Mutating an antibody Fv against Topoisomerase I damage affected protein 2

The target was Topoisomerase I damage affected protein 2 from Onygenales: MLQGINSITYLPLPDSLQATIKQAISAISGKVISHSEPYASKFDLPNNDEVKLVVEEAKKAYQKEKLPRDFSILSLHGAVFRGRWKSGGLNDTVIVPLIDHHAEVIARNESGDEKRLDWNWKSAIFVQRLTFFEIEGENKIGAIILQFRR

The starting Fv, its heavy (HC) and light (LC) chains each numbered sequentially, was: VH: EVQLVESGGGLVQPGGSLRLSCAASGFTVGHHSMNWVRQAPGKGLEWVGEIRSKSDGGTTHYAESVKGRFTISRDDSKNSLYLQMNSLKTEDTAVYYCARLRGATDFDMYPVDEEEPWGQGTTVTVSS VL: DIVMTQTPLSLSVTPGQPASISCKSSQSFEPDEAKTFFNWVLQKPGQSPQRLIYELSNRDSGVPDRFSGSGSGTDFTLKISRVEAEDVGVYYCMQSLGLPTFGQGTKLEIK

Modelled complex:
């Protein structure tokens, strides 16, 4: 669980996934580089084995957190995060940053609690309640985003 | 700058067909739920139908009043939305707008600064 | 389908006076649903519709602070604290939680 924000849980990914994430970054890098809108957007994930493996590990991490409950996946897509967005209001949202470095993301819950979060390739971000996010400046983060029925 | 521009309206007889187009610029139409909304002369706004984003399966949904007669499609290569209207009735006379409206499936990532544009409208008159 | 019922359907207001428009939904909205999917749309004479209030109570860019939206459950309200001549047009409540639906519209005119 992230320090001081009760709507987010970090879901550890296996250390062995790190090389796979680097290949998945390459698979989506064109979308991230060409993204010119001042806000976040979604895109169709490429048909790529490394991307699929990252998706499967994210699903496993979510399943482990939610056991013994049944769940169903509602959506799966790529995203370029930029500017301000919100997630986690109606359904469970899992975000896997496809980056090979540390990135700072500002998060705020509905109570107005605000924290600077460290997004990186080692964890999926489980957003379980409505959370507002911001990336300052012109920075962009490519990611995989999954939505599960709560 | 995001923009939607409708075209293809005109005069058509009852039972006829017409195809409307909506060209999008400033965003990728397939990444969003796209909607058709109409307004009969002197009346309010009536939702006609939607096509969901590609990531949400690209499914279409229609108002009961047009179901079976109207078909929404998208051409990604032209960044355009279409409304095929068949078996037109005089009750279909309206200004037709395309619009990007948020839906429940967009809640997993909802840009706070994103606009919800409407086009200028195109007029369809169904008359004998 | 979620039915949205507006009252009144027509308002004639002296400039500087307040106006209030009610919208009642056929289904109750949870707070998060209203804060995401309940909106007000304005169509000025001769223009396309455009968003006025989004996420229940947030004014769109360029909308004066004399406009305010509120509500919960099934009951929602748009208020204009002091009506001005530029406020003429038709106001619609709109929801997009389910298949999008609009209220009937409230035509605002100046006396």
């Amino acid at each position: 669980m992230l320090q001081g924000i009760n709507s987010i849980t970090y879901l550890p990914l296996p250390d062995s996934l790190q090389a796979t994430i680097k290949q998945a970054i390459s698979a989506i890098s064109g979308k991230v580089i060409s993204h010119s809108e001042p806000y976040a957007s979604k895109f169709d994930l490429p048909n790529n084995d490394e991307v699929k493996l990252v998706v499967e590990e994210a699903k496993k991490a979510y399943q482990k957190e939610k056991l013994p409950r049944d769940f169903s996946i509602l959506s799966l897509h790529g995203a370029v995060f930029r500017g301000r967005w919100k997630s986690g209001g109606l359904n469970d949202t899992v975000i896997v940053p496809l980056i090979d470095h540390h990135a700072e993301v500002i998060a705020r819950n509905e109570s107005g609690d605000e924290k600077r979060l460290d997004w990186n390739w080692k964890s999926a971000i489980f957003v379980q309640r409505l959370t507002f996010f911001e990336i300052e400046g012109e920075n962009k983060i490519g990611a995989i985003i999954l939505q599960f029925r709560r | 700058e995001v923009q939607l521009v409708e075209s293809g309206g005109g005069l058509v007889q009852p039972g006829g067909s017409l195809r409307l187009s909506c060209a999008a610029s400033g965003f990728t139409v397939g990444h969003h739920s796209m909607n058709w909304v109409r307004q009969a002369p002197g009346k309010g706004l009536e939702w006609v139908g939607e096509i969901r984003s590609k990531s949400d399966g690209g499914t279409t949904h229609y108002a009961e009043s047009v179901k079976g007669r109207f078909t929404i499609s998208r051409d990604d290569s032209k960044n355009s939305l279409y409304l095929q209207m068949n078996s037109l009735k005089t009750e279909d006379t309206a200004v037709y707008y395309c619009a990007r409206l948020r839906g429940a499936t967009d809640f997993d990532m909802y840009p706070v600064d994103e606009e919800e544009p409407w086009g200028q409208g195109t007029t369809v008159t169904v008359s004998s | 389908d979620i039915v949205m019922t507006q009252t009144p359907l027509s308002l004639s207001v002296t400039p500087g006076q307040p106006a209030s428009i009610s919208c009642k939904s056929s289904q109750s909205f949870e707070p998060d649903e209203a804060k995401t999917f309940f909106n007000w749309v304005l169509q000025k004479p001769g223009q396309s519709p455009q968003r006025l209030i989004y996420e229940l109570s947030n004014r769109d860019s360029g909308v004066p602070d004399r406009f305010s939206g509120s509500g919960s459950g099934t009951d929602f309200t748009l208020k204009i604290s002091r009506v001005e001549a530029e406020d003429v047009g038709v106001y619609y409540c709109m929801q997009s939680l389910g298949l999008p639906t609009f209220g009937q519209g409230t035509k605002l005119e100046i006396k």

Every structure and binding effect described here was computed, not measured.

1. In the first trial, modelling suggested that HC Thr105 to Ile with HC Asp113 to Arg left affinity far below that of the starting design, which remained the template for further mutations. Thr105 had only grazed the target, whereas Asp113 had formed a salt bridge with target Arg84. No reliable pose emerged, but placing two arginines together may have caused repulsion.

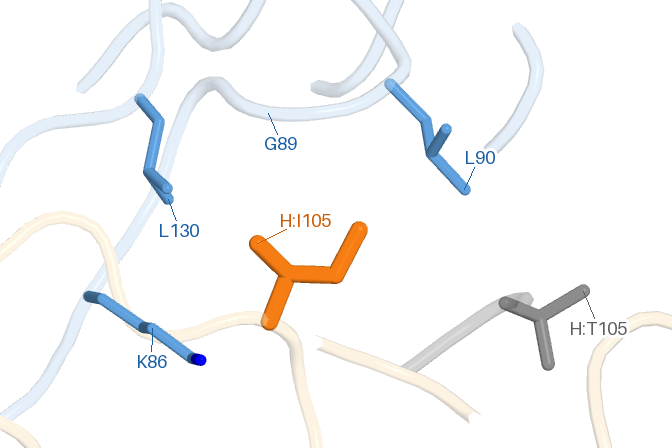
HC Thr105 (gray) to Ile (orange), overlaid on the template pose near target Lys86 and Leu90 (blue). Dashes in these pictures mark polar contacts in a single prediction; the text counts only contacts that most of the models share.

2. HC His31 to Gln, Ser55 to Asp and Asp108 to Trp were together predicted to be strongly affinity-reducing. His31 had been peripheral, Ser55 had rested against target His77, and Asp108 had bonded with target Lys42 and Ser75. The variant could not be placed confidently, though bulky, uncharged tryptophan seemed ill suited to replacing a salt bridge.

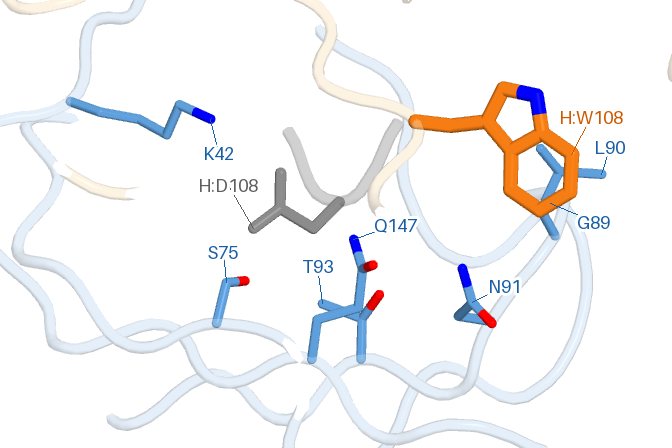
HC Asp108 to Trp, overlaid on the template pose near target Lys42 and Ser75.

3. When HC Asp56 to Asn, Asp108 to Gln and Val112 to Trp entered the template, predicted binding declined sharply, with no dependable pose. Two negative charges near target Lys42 disappeared, and a large ring replaced the valine beside target Arg84 and Trp85. Lost attraction and crowding were both plausible causes.

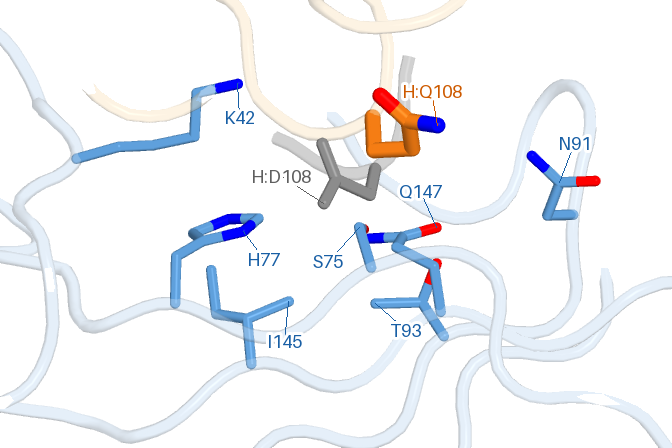
HC Asp108 to Gln, near target Lys42, Ser75 and Gln147.

4. The model suggested that HC Met109 to Phe left affinity about where it was, so the template stayed unchanged. The ring touched the same target residues as methionine, including Phe81, Trp85 and Ile145. This hydrophobic patch apparently accepted either large nonpolar side chain.

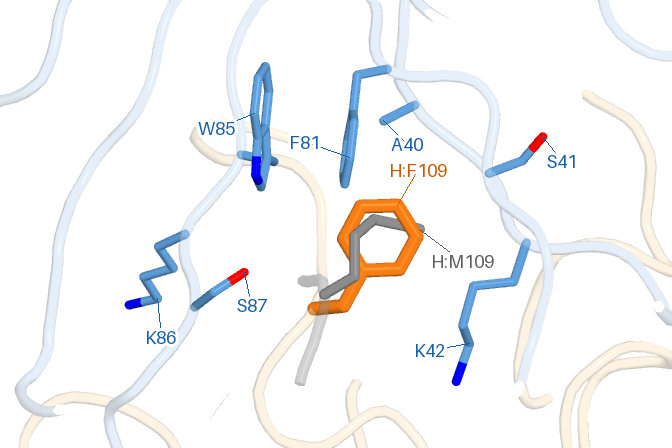
HC Met109 to Phe, near target Ala40, Phe81 and Trp85.

5. HC Val112 to Arg, HC Asp113 to Trp and LC Leu97 to Trp were computed to be strongly affinity-reducing as a set. Leu97 had barely reached target Leu90. The new pose was uncertain, but the HC mutations removed the salt bridge to target Arg84 and put a positive charge beside it, probably an unfavorable exchange.

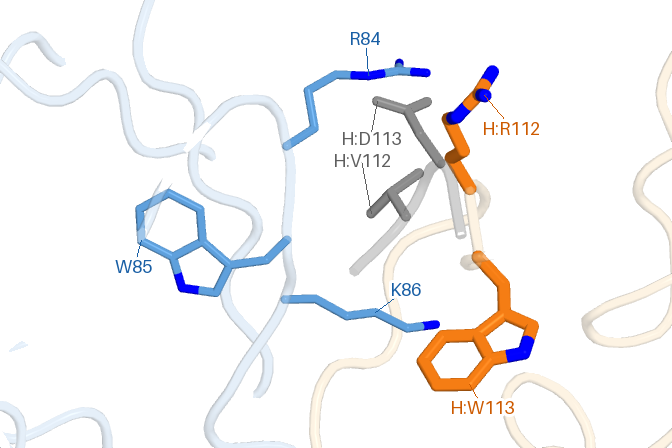
HC Val112 to Arg and Asp113 to Trp, overlaid on the template pose near target Arg84 and Trp85.

6. With HC Asp106 to Gly and Met109 to Ile, predicted binding declined, and no trustworthy pose resulted. Glycine gave up a salt bridge to target Lys42, while branched isoleucine may have fitted the hydrophobic patch less well than flexible methionine.

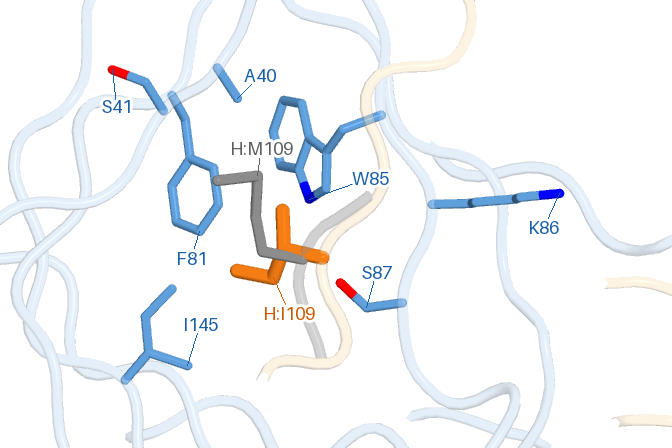
HC Met109 to Ile, near target Phe81, Trp85 and Ile145.

7. Modelling suggested that HC Thr105 to Asp, Asp106 to Gly and Met109 to Phe raised affinity, and this variant became the template. Asp105 took over the salt bridge to target Lys42, the Gly106 backbone hydrogen-bonded to target Ser75, and Phe109 lay against target Ala40, Phe81 and Trp85. Since Phe109 alone had been neutral, relocating the charge may have helped, although no single mutation could be credited.

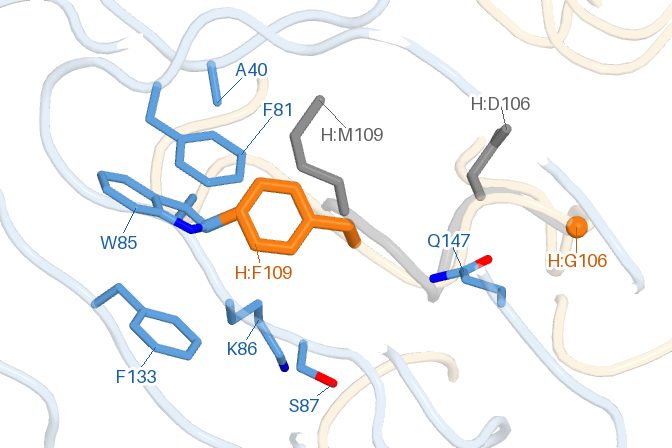
HC Met109 to Phe and Asp106 to Gly, with target Phe81, Trp85 and Gln147.

8. HC His31 to Asp with LC Pro100 to Ile was predicted to be strongly affinity-enhancing, and both were carried forward. Their own contacts did not explain this: Asp31 exchanged a hydrogen bond to target Glu37 for a close approach of like charges, and LC position 100 made no steady target contact before or after. The benefit may have been indirect, as HC Phe107 gained packing against target Ala79, and HC Phe109 against target Ser87 and Thr93.

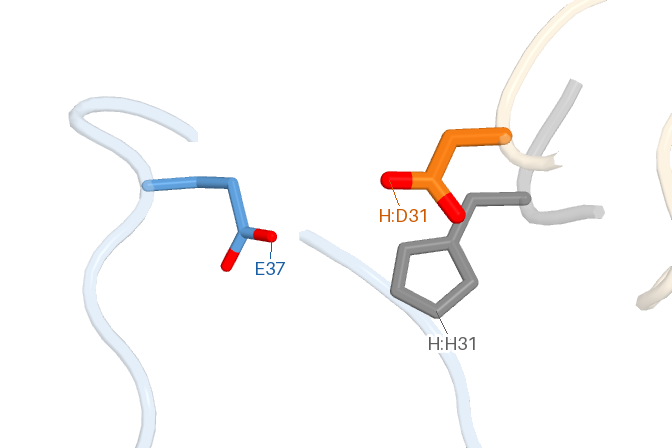
HC His31 to Asp, beside target Glu37.

9. When HC Arg102 to Leu and Phe107 to Tyr were introduced, predicted binding fell steeply, leaving no reliable pose. Leucine removed a like charge near target Lys86, which might have been expected to help. However, Phe107 had nestled among target Lys42, His77, Ala79 and Ile145, where an added hydroxyl may have been hard to accommodate.

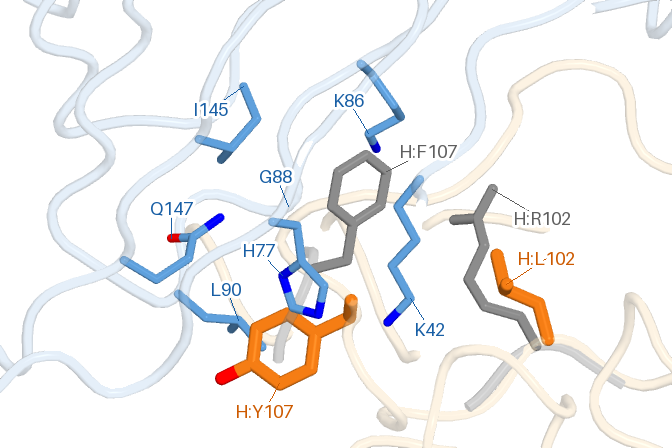
HC Phe107 to Tyr and Arg102 to Leu, overlaid on the template pose near target His77, Lys86 and Ile145.

10. The model suggested that LC Phe37 to Val left affinity far lower. Valine still touched target Leu90, but neighboring LC Lys35 and Thr36 lost hydrogen bonds to target Lys86. The larger ring probably both covered Leu90 and braced its own loop.

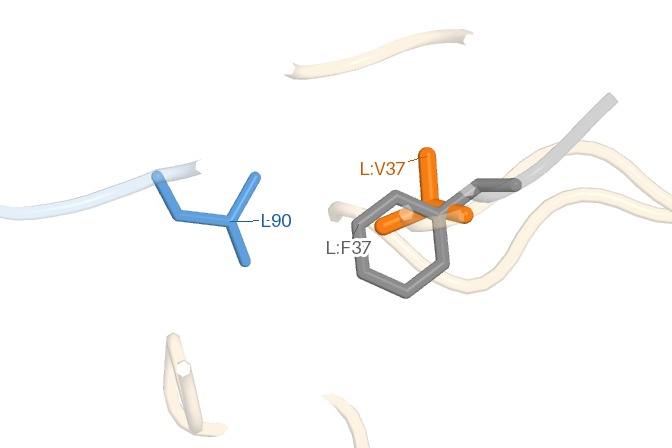
LC Phe37 to Val, beside target Leu90.

11. HC Asp108 to Glu was computed to be strongly affinity-reducing. In the current template, aspartate hydrogen-bonded to the target backbone from Gly88 to Leu90. Glutamate extended such bonding to target Asn91, yet HC Phe107 lost its contact with target Ala79, and other nearby packing changed. The extra methylene perhaps displaced neighboring residues despite preserving the charge.

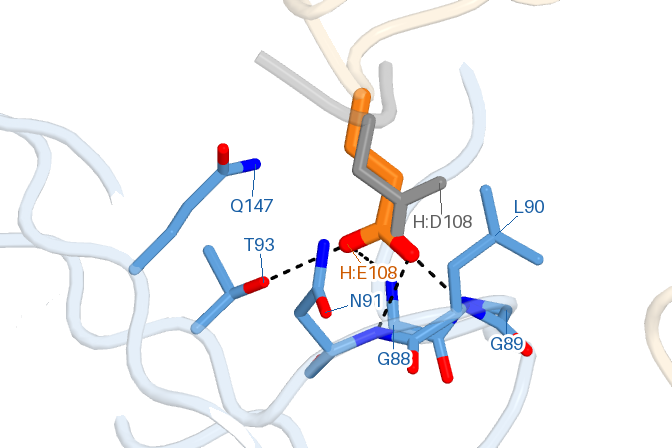
HC Asp108 to Glu, beside target Gly88 through Asn91.

12. When HC Asp108 to Val was introduced, predicted binding declined sharply. Valine, whose side chain cannot hydrogen-bond, left the target's Gly88 loop for target His77, Ile145 and Gln147, and the pose shifted. Together with the previous trial, this suggested that both polarity and length mattered here.

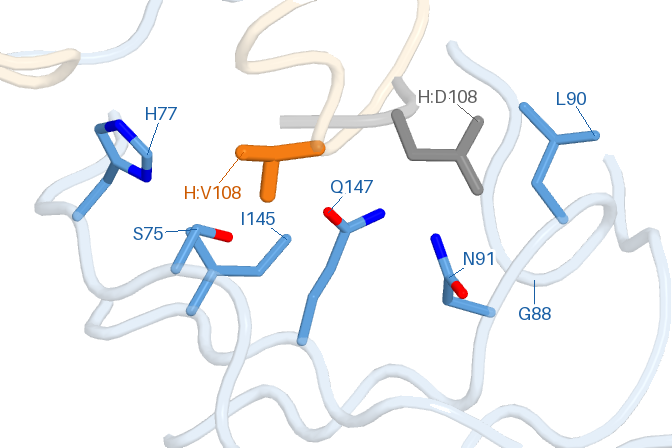
HC Asp108 to Val, with target His77, Gly88, Ile145 and Gln147.

13. Modelling suggested that HC Asp31 to Tyr, Phe107 to Tyr and Asp113 to Ser left affinity far lower, with no convincing pose. The like-charge pairing with target Glu37 was gone, but so was the salt bridge to target Arg84. Tyr107 was again suspect, though its effect was not isolated.

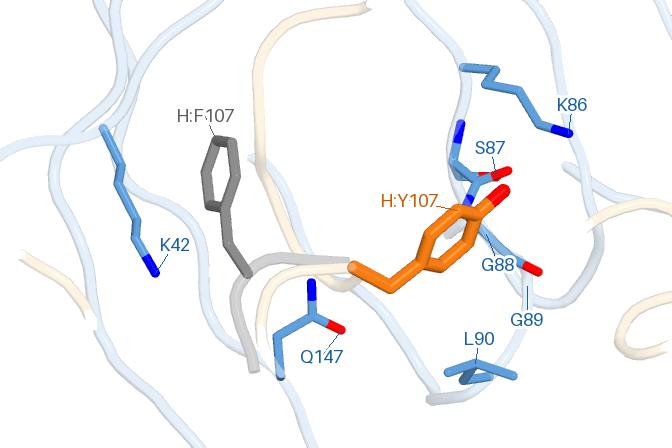
HC Phe107 to Tyr, overlaid on the template pose near target Lys42, Leu90 and Gln147.

14. LC Lys35 to Pro was predicted to be strongly affinity-reducing. Proline kept the backbone hydrogen bond to target Lys86 and touched target Glu110 and Leu130, but could not replace the salt bridge to Glu110. That loss probably contributed, as may the withdrawal of HC Phe107 from target Ala79 and Ile145.

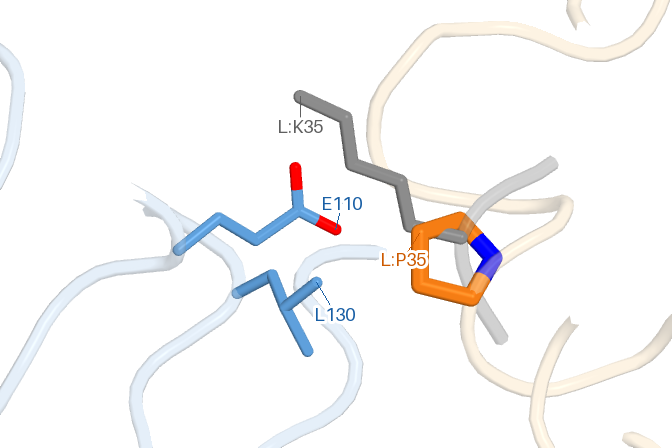
LC Lys35 to Pro, near target Glu110 and Leu130.

15. With HC Ser55 to Phe and LC Asp32 to Glu, predicted binding dropped steeply and the pose moved. Phe55 retained contact with target Lys42 and added His77. Glu32 paired with target Lys86, abandoning aspartate's salt bridge to target Arg129 and hydrogen bond to the Leu130 backbone. Either enlargement could have driven the rearrangement.

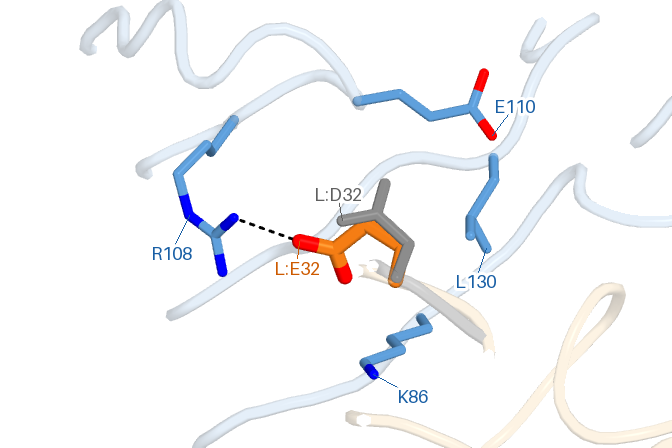
LC Asp32 to Glu, with the template overlaid on the new pose near target Lys86 and Leu130.

16. The model suggested that HC Asp56 to Phe, HC Val112 to Thr and LC Lys35 to Gln left affinity far lower. Asp56 had only brushed target Lys42. Although the pose was uncertain, likely costs were the lost salt bridge to target Glu110 and a hydroxyl where valine had met target Trp85 and Phe132.

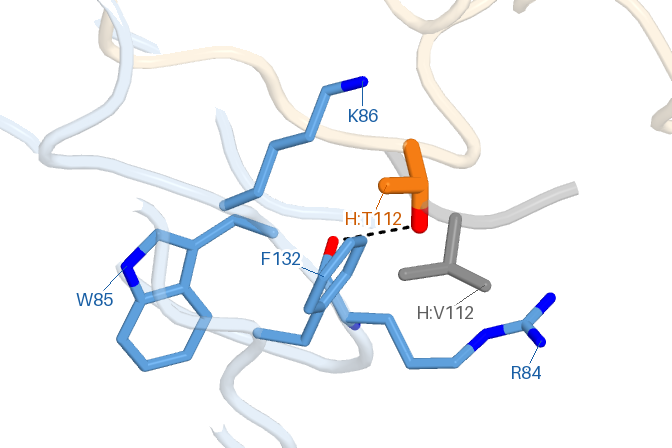
HC Val112 to Thr, near target Arg84, Trp85 and Phe132.

17. HC Gly106 to Asn was computed to be affinity-enhancing and was kept. Both residues made a backbone hydrogen bond to target Ser75, so the contacts did not explain the gain. Asparagine may have reduced the loop's flexibility while tolerating a glycine-like backbone shape.

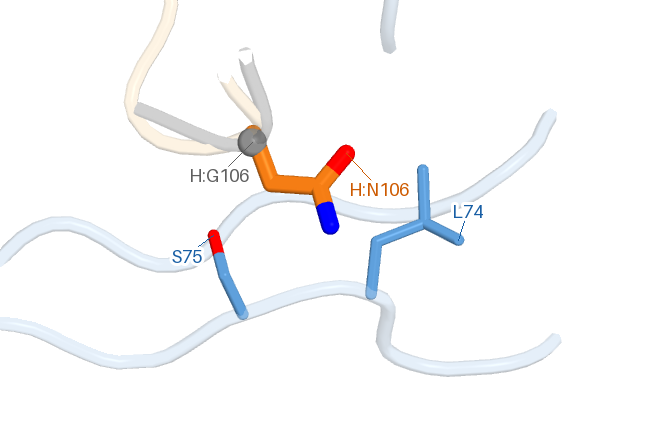
HC Gly106 to Asn, near target Leu74 and Ser75.

The best design, predicted to bind far better than the start, carried HC Asp31, Asp105, Asn106 and Phe109 with LC Ile100: VH: EVQLVESGGGLVQPGGSLRLSCAASGFTVGDHSMNWVRQAPGKGLEWVGEIRSKSDGGTTHYAESVKGRFTISRDDSKNSLYLQMNSLKTEDTAVYYCARLRGADNFDFYPVDEEEPWGQGTTVTVSS VL: DIVMTQTPLSLSVTPGQPASISCKSSQSFEPDEAKTFFNWVLQKPGQSPQRLIYELSNRDSGVPDRFSGSGSGTDFTLKISRVEAEDVGVYYCMQSLGLITFGQGTKLEIK

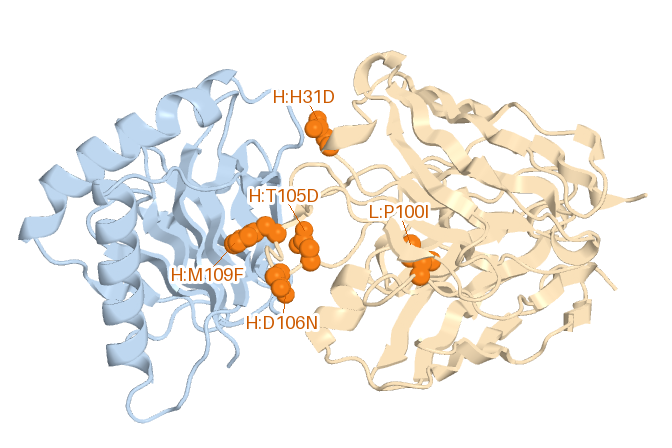
The final complex, with the target pale blue, the binder pale orange and mutated side chains as orange spheres.

Overall, the predictions favored a third HC binding loop that combined hydrophobic packing with well-placed acids. HC Phe107 lay against target His77, Ala79 and Ile145, HC Phe109 against target Phe81 and Trp85, and compact HC Val112 against target Trp85 and Phe132. HC Asp105 and Asp113 paired with target Lys42 and Arg84, respectively. Short, polar HC Asp108 held the backbone of the target's Gly88 loop, and asparagine was preferred to glycine at HC position 106.

On the LC, the predictions favored Asp32, Lys35 and Glu55 opposite target Arg129, Glu110 and Lys86, with aromatic LC Phe37 over target Leu90. They also favored HC Asp31 and LC Ile100 as a pair, for unclear reasons. The clearest changes to avoid were lengthening HC Asp108 or making it nonpolar, shrinking LC Phe37, and replacing LC Lys35 with proline. Combined mutations argued more tentatively against tyrosine at HC position 107, bulky or polar residues at HC position 112, and removing the acid at HC position 113.